# Designing a minibinder for an ADP ribosyltransferase domain-containing protein

The target is an ADP ribosyltransferase domain-containing protein from Methanospirillum hungatei, possibly just one domain of it.

Target sequence: MYLHIANIDSSFNKPDSITTERNNHFFGLGIEKAKDIIKDGAYHEPAYRSSSLDLSTAYGFAAKERDESGFCNVFMFQTPPGTKALSLGDGEYEYLMPRGEEYVVGDIFNADRFEYKHTDYGVERVTPLEKVRMILLKRVIR

Starting binder: MSEKEKKIQELVNEFKKSGDRSLESFKKVISSLLKAGYVGSLIYIVELIKEFGKKFIDEIKEFLKENGVSIILKN

Structure prediction before any mutation:
Amino acid sequence: MYLHIANIDSSFNKPDSITTERNNHFFGLGIEKAKDIIKDGAYHEPAYRSSSLDLSTAYGFAAKERDESGFCNVFMFQTPPGTKALSLGDGEYEYLMPRGEEYVVGDIFNADRFEYKHTDYGVERVTPLEKVRMILLKRVIR
Amino acid sequence: MSEKEKKIQELVNEFKKSGDRSLESFKKVISSLLKAGYVGSLIYIVELIKEFGKKFIDEIKEFLKENGVSIILKN
Repeated sequence: MYLHIANIDSSFNKPDSITTERNNHFFGLGIEKAKDIIKDGAYHEPAYRSSSLDLSTAYGFAAKERDESGFCNVFMFQTPPGTKALSLGDGEYEYLMPRGEEYVVGDIFNADRFEYKHTDYGVERVTPLEKVRMILLKRVIR
Repeated sequence: MSEKEKKIQELVNEFKKSGDRSLESFKKVISSLLKAGYVGSLIYIVELIKEFGKKFIDEIKEFLKENGVSIILKN
């Protein structure tokens, strides 16, 4: 992404940055940041939060850092139709949220194994996710 | 609504329509949602527990643990 901040901010005003479907967004964070967010019960993102609609992509990033129990951390939030979210275009799974978004921590799932079923390039796949902590976030809407 | 979410919604609706709120009925719908393998399933499991499963919360948590999942619910 090589856009200036002003250009990125203005991109959220364009019609094609308004979503038309309910989406689940996923992103991974390192263990220290995830611990802080869970402890605080809240997460403020001063920049543009990048996320993927594909859980396996977010898991791939999250799985690079595992805690003492072997768990990695994947965060999830939902957006309704009509949400400002900038698609990054390539692969169609990555989105940026407007900068300064606030989130509240909701329910947490610790899954030793979760067989994630998805469609990848028209082919149905099952991706096993191992020792993943799923932290559900609720966006603070203003 | 995606085809995946529609299938999950059907499982949830069948549970609601049945009127059966026994622990075994809960285990059955939770197992089906886990087997479906969609992320939306986890959200629906929590919603079902919060709305209908409070009387069996400890038993449901134990069942989830037997299936490799533990939960921390937020009020």

All structures and changes in binding described here are computed, not measured in a laboratory.

## 1. L42F + I43W

What happens when neighboring side chains in the binder's third helix become aromatic?

Prediction: Affinity increases, and this variant becomes the incumbent, the best design so far. Binder Leu42 rests against target Phe109, whereas Phe42 also reaches target Phe114 and Met134. Binder Trp43 keeps the isoleucine's contacts with target Met76 and Gln78 and adds Phe77 and Leu136. The larger rings probably cover this mostly hydrophobic surface more fully, though their contributions cannot be separated here.

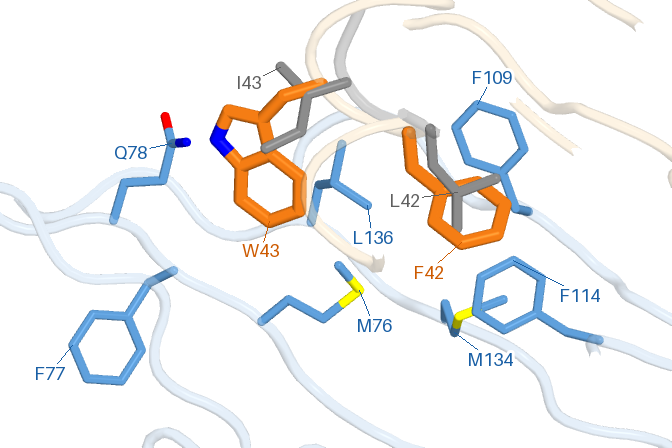
L42F and I43W near target Met76, Phe109, Phe114 and Leu136, with old side chains gray, new ones orange and target residues blue. Throughout, dashed lines are the polar contacts of just the one model drawn; only those that persist from model to model count as bonds in the text.

## 2. V46F + I72V

How does the binder fare with another ring in helix 3 and a smaller side chain in its strand?

Prediction: Affinity is essentially unchanged, so the incumbent stays. Binder Phe46 adds target Leu136 to the valine's partners, Asp107 and Phe109. However, binder Phe42 loses target Met134 and binder Trp43 loses target Phe77, which may offset the gain. Binder Val72 preserves the backbone hydrogen bond to target Ile108.

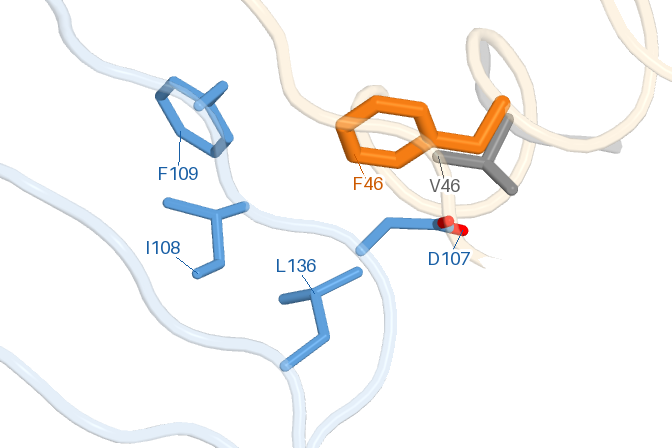
V46F beside target Asp107, Phe109 and Leu136.

## 3. F42L + K74E

What follows from restoring the binder's Leu42 and reversing a charge in its terminal loop?

Prediction: Affinity decreases, and neither mutation is kept. Binder Leu42 does not reach target Phe114 as the ring does. Binder Glu74 gains a salt bridge with target Lys138 but sits near the similarly charged target Asp107. Lost packing, repulsion or both could be responsible.

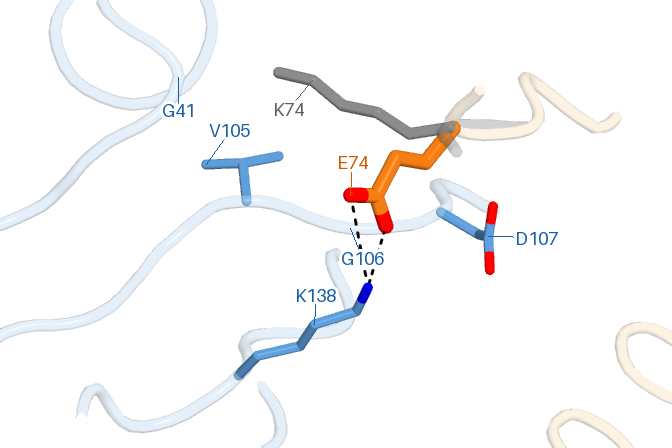
K74E with target Gly106, Asp107 and Lys138.

## 4. G37S + I72E

Do a serine in the loop before binder helix 3 and a glutamate in the strand help or hurt?

Prediction: This pair lowers affinity, leaving the incumbent in place. Binder Ser37 trades glycine's backbone hydrogen bond with target Lys117 for a bond to the backbone of target Glu115. Binder Lys35 also loses its bond to target Lys117. Binder Glu72 adds a hydrogen bond to target Asn110, but that apparently does not compensate.

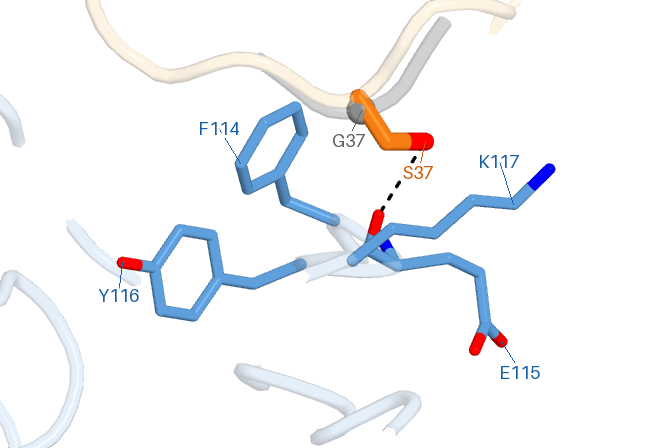
G37S alongside target Glu115 and Lys117.

## 5. F42V + V69P

What do a valine in binder helix 3 and a proline in the strand do?

Prediction: Affinity decreases sharply, and the variant is discarded. No reliable bound arrangement emerges, so only the old contacts offer clues. Binder Phe42 and Val69 both touch target Phe109 in the incumbent. Valine has much less reach than phenylalanine, and proline lacks a backbone NH and tends to disrupt strands, so either mutation could be damaging.

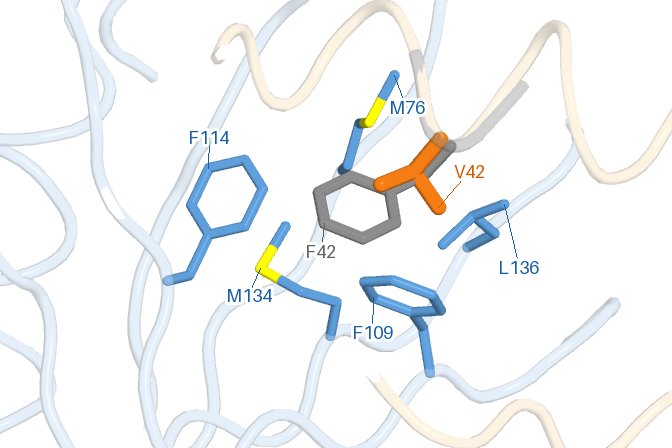
F42V near target Phe109, Phe114 and Met134.

## 6. K35E + F42L

How does the binder's Leu42 perform alongside a charge reversal in helix 2?

Prediction: Affinity falls, and the incumbent holds. Binder Glu35 retains the lysine's backbone hydrogen bond to target Lys117. Binder Leu42 picks up target Met76, but both it and binder Val39 lose target Phe114. The echo of variant 3 points toward the missing ring, although binder Tyr38 also loses a hydrogen bond to target Asn24.

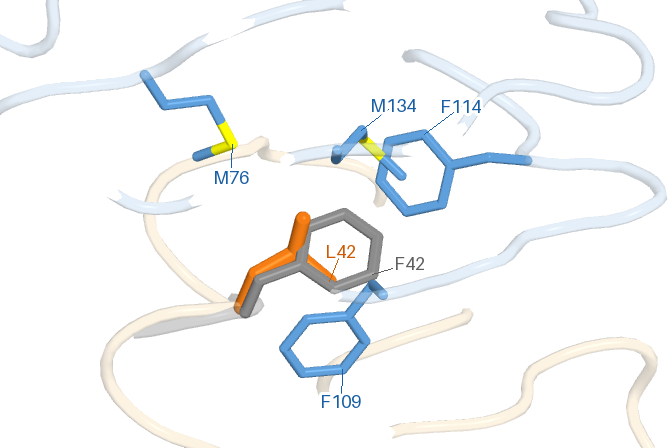
F42L among target Met76, Phe109, Phe114 and Met134.

## 7. A36P + L73D

What results from a proline in binder helix 2 and an aspartate just after the strand?

Prediction: There is a large decrease in affinity, and both mutations are dropped. Binder Pro36 touches target Glu115, but its neighbors Lys35 and Gly37 lose their backbone hydrogen bonds to target Lys117. Binder Asp73 gives up the leucine's contact with target Asp107. Proline may distort the helix end, and aspartate may be unwelcome near another acid.

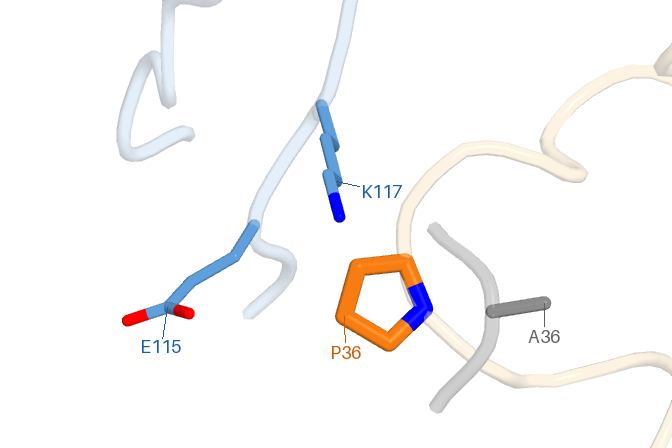
A36P near target Glu115 and Lys117.

## 8. A36V + S70D

How does the binder respond to a valine in helix 2 and an aspartate in its strand?

Prediction: Affinity decreases, so the incumbent remains. Binder Val36, like the alanine, only grazes target Lys117. Binder Asp70 keeps its backbone pairing with target Asn110 but lacks serine's additional hydrogen bond. Binder Val39 also exchanges target Tyr116 for Met134. These small shifts do not identify a clear cause.

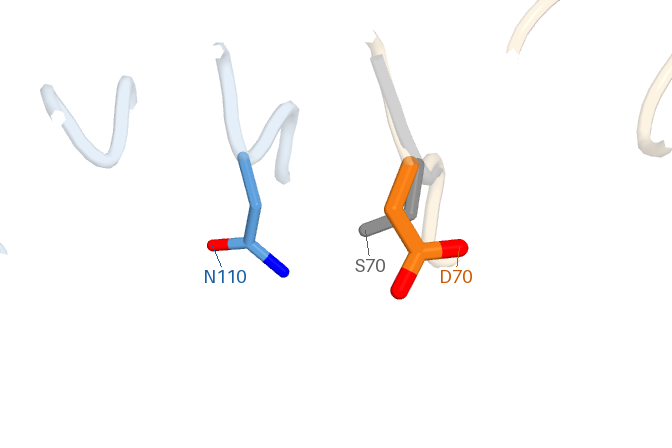
S70D next to target Asn110.

## 9. E5K + K35R

What is the effect of reversing a charge in binder helix 1 while conserving one in helix 2?

Prediction: Affinity stays about level, and the variant is not adopted. Binder Lys5 replaces a salt bridge to target Arg22 with a pairing of like charges, while binder Arg35 keeps the backbone hydrogen bond to target Lys117. The salt bridge therefore seems to contribute little.

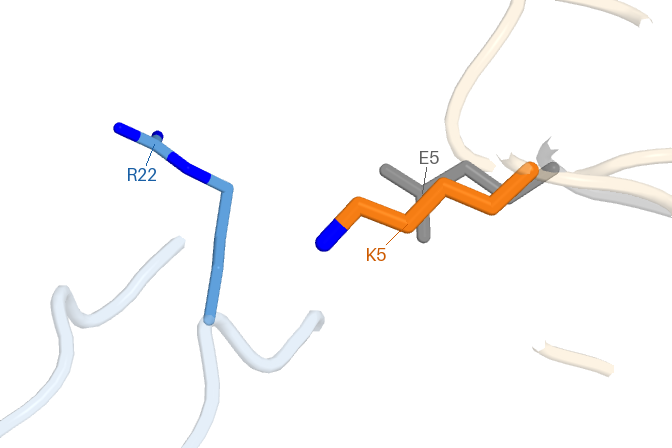
E5K beside target Arg22.

## 10. V46S + S70D

What if the binder's Asp70 is paired with a serine in helix 3?

Prediction: Affinity increases, and this variant takes over as the incumbent. Binder Ser46 keeps the valine's contacts with target Asp107 and Phe109 and adds a hydrogen bond to Asp107. A hydroxyl plausibly suits that carboxylate better than a hydrocarbon does. Binder Asp70 bonds to target Asn110 through its backbone. Because S70D also appears in the unsuccessful variant 8, serine is the likelier contributor, though neither is tested alone.

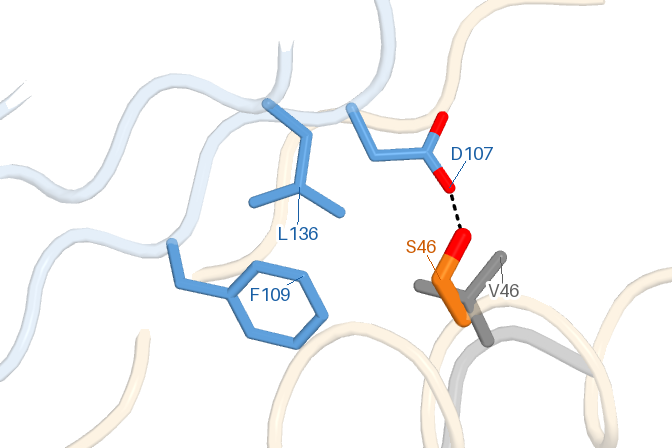
V46S with target Asp107, Phe109 and Leu136.

## 11. W43Y + D70F + L73V

How does a different ring in binder helix 3 fare with substitutions in and after the strand?

Prediction: Affinity drops, and the incumbent is retained. Binder Tyr43 hydrogen-bonds to the backbones of target Met76 and Leu137 but loses tryptophan's contact with target Phe77. Binder Phe70 keeps only the backbone pairing with target Asn110, and binder Val73 remains marginal to the interface. Binder Lys50 also loses its salt bridge to target Asp107, leaving several possible causes.

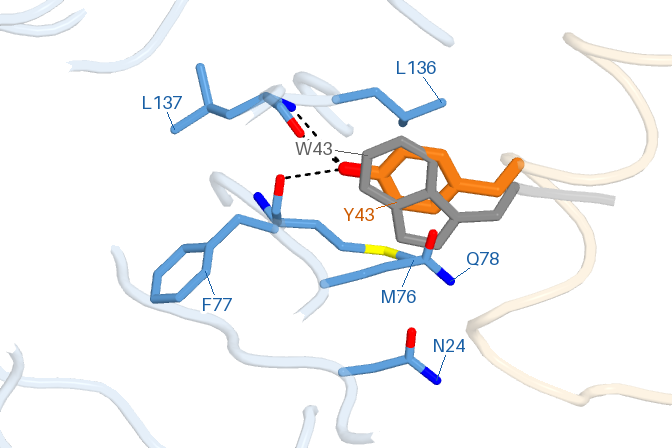
W43Y near target Met76, Phe77, Gln78 and Leu137.

## 12. K4F + I72E

What does the binder's Glu72 do in the company of a ring in helix 1?

Prediction: Affinity hardly moves, and the incumbent carries on. Binder Phe4 meets target His118, where the lysine only skims the target surface. Binder Glu72 retains the backbone pairing with target Ile108, leans against that residue and hydrogen-bonds to target Asn110. These additions bring no evident benefit, but the tolerance of Glu72 suggests it does not alone explain variant 4.

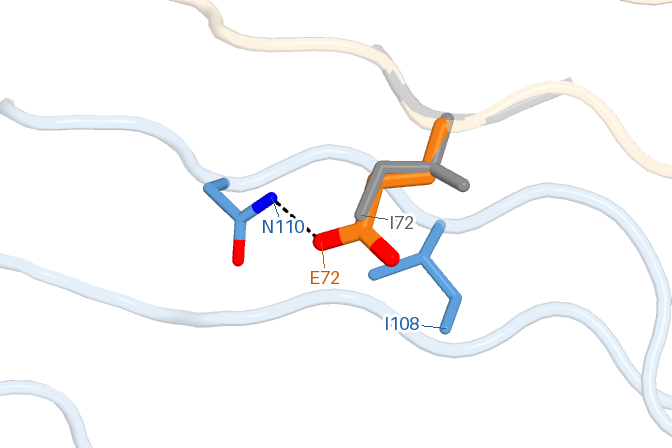
I72E beside target Ile108 and Asn110.

## 13. I45T + V69A + K74L

What comes of changing binder helix 3, the strand and the terminal loop together?

Prediction: Affinity decreases steeply, and the variant is set aside. Its placement on the target is too uncertain to assign contacts. In the incumbent, binder Ile45 and Val69 both lie against target Phe109, so smaller side chains could leave that ring poorly covered. Binder Leu74 also removes a positive charge near target Asp107.

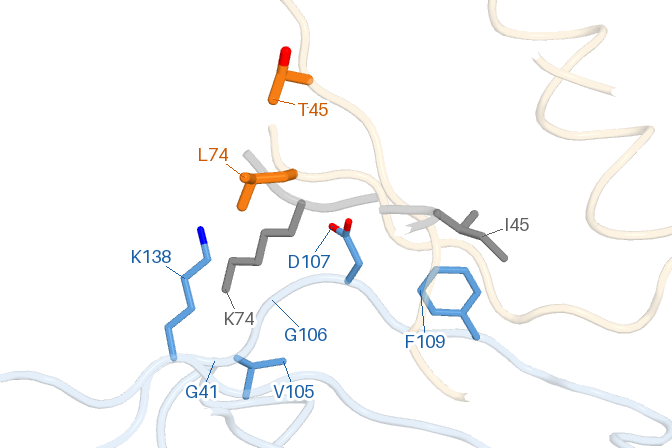
K74L and I45T near target Asp107, Phe109 and Lys138, with the variant laid onto the earlier design's pose.

## 14. E5D + V69H + I71L

How do a shorter acid in binder helix 1 and new strand side chains affect binding?

Prediction: A large decrease in affinity rules this variant out. Binder Asp5 keeps the salt bridge to target Arg22, and binder Leu71 still touches target Phe109. Binder His69 retains target Ala111 but loses Phe109. Together with variants 5 and 13, this suggests that valine's compact, strand-favoring shape matters, although it is never changed alone.

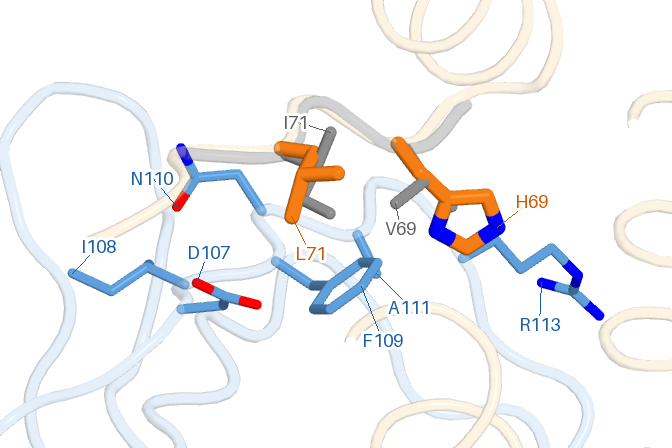
V69H and I71L near target Phe109, Asn110 and Ala111.

## 15. G37S + I71A

What happens when the binder's Ser37 accompanies an alanine in the strand?

Prediction: Affinity is about the same, and the incumbent is unchanged. Binder Ser37 bonds to the backbone of target Glu115, this time without sacrificing the backbone bond to target Lys117. Binder Ala71 still reaches target Phe109, suggesting that this position needs little bulk.

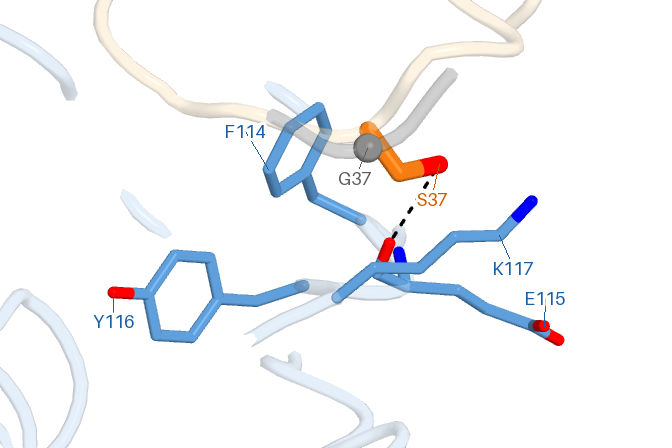
G37S near target Glu115 and Lys117.

## 16. F42L + D70S

What if the binder regains its starting residues at these helix and strand positions?

Prediction: Affinity decreases, and the reversions are not kept. Binder Ser70 recovers its side-chain hydrogen bond to target Asn110, while binder Leu42 loses target Phe114. With variants 3 and 6, this supports a preference for phenylalanine, probably because its larger surface fills the hydrophobic patch better.

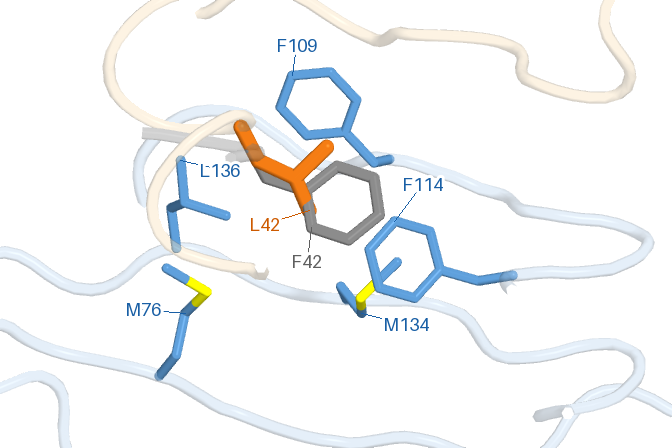
F42L with target Phe109, Phe114 and Met134.

## 17. A36V + G37S + K50H

How do substitutions around the end of binder helix 2 combine with a histidine in helix 3?

Prediction: Affinity rises, making this variant the incumbent. Binder His50 replaces lysine's salt bridge to target Asp107 with a hydrogen bond and close packing. Binder Val36 and Ser37 make no persistent target contact, but binder Tyr38 and Val39 now touch target Phe114, while binder Phe42 lets go of it. The gain may reflect the histidine, a resettled loop or both.

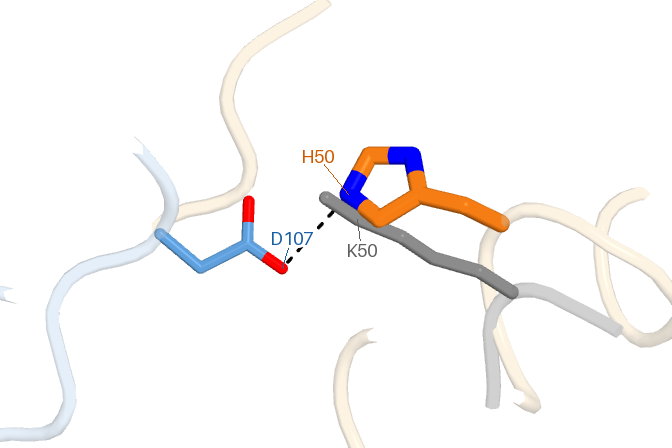
K50H next to target Asp107.

## 18. S2T + D70E

What do slightly larger side chains near the binder's N-terminus and in its strand achieve?

Prediction: Affinity decreases, so the incumbent stands. Binder Thr2, like the serine, has no lasting target contact, and binder Glu70 adds a hydrogen bond to target Asn110. Meanwhile, binder Trp43 loses target Phe77 and binder Val69 loses target Ala111. That lost packing may outweigh the new bond.

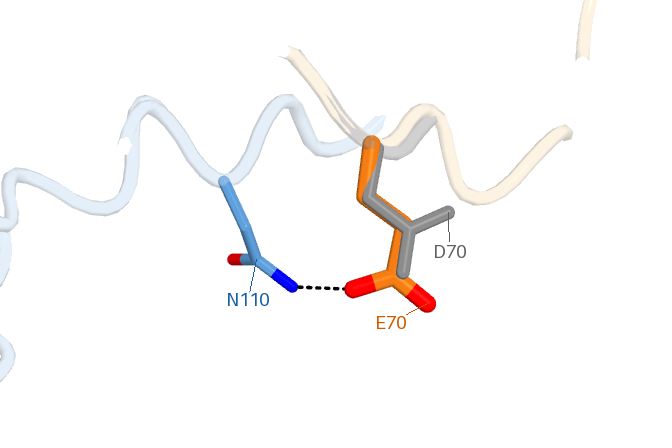
D70E beside target Asn110.

## What this target wants from a binder

Variant 17 is the best overall, carrying A36V + G37S + L42F + I43W + V46S + K50H + S70D. Its predicted affinity is far higher than the starting binder's, and its interface is modelled with confidence.

Final binder: MSEKEKKIQELVNEFKKSGDRSLESFKKVISSLLKVSYVGSFWYISELIHEFGKKFIDEIKEFLKENGVDIILKN

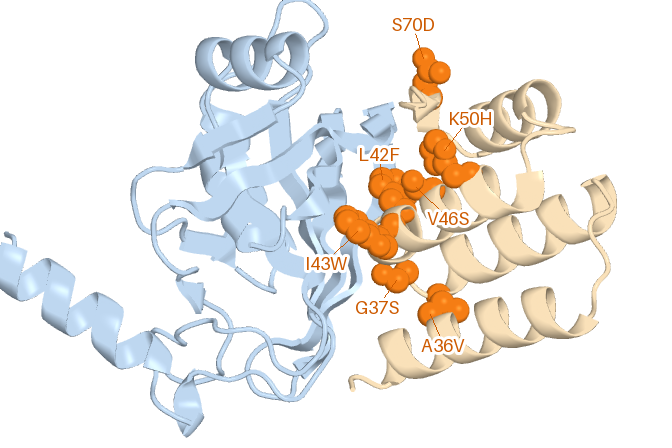
The whole final complex, with the target pale blue, the binder pale orange and side chains that differ from the start as orange spheres.

The predictions favor large aromatic side chains on binder helix 3: Phe42 against target Phe109, Ala111 and Met134, and Trp43 against target Phe77, Gln78 and Leu136. Hydrophobic binder Val39, Ile45 and Val69 complete the packing, with Val39 reaching target Phe26, Leu55 and Phe114. Near target Asp107, the favored designs place hydrogen-bond donors, binder Ser46 and His50, though each arrives with other mutations.

The binder's Gly68, Asp70 and Ile72 pair through their backbones with target Asp112, Asn110 and Ile108. Positions 71 and 72 tolerate some variation, and extra side-chain bonds to target Asn110 bring no consistent predicted gain.

On this evidence, which always involves combined mutations, the predictions favor avoiding smaller side chains at binder position 42, replacements for binder Val69, prolines at binder positions 36 and 69, and acids at binder positions 73 and 74 near target Asp107.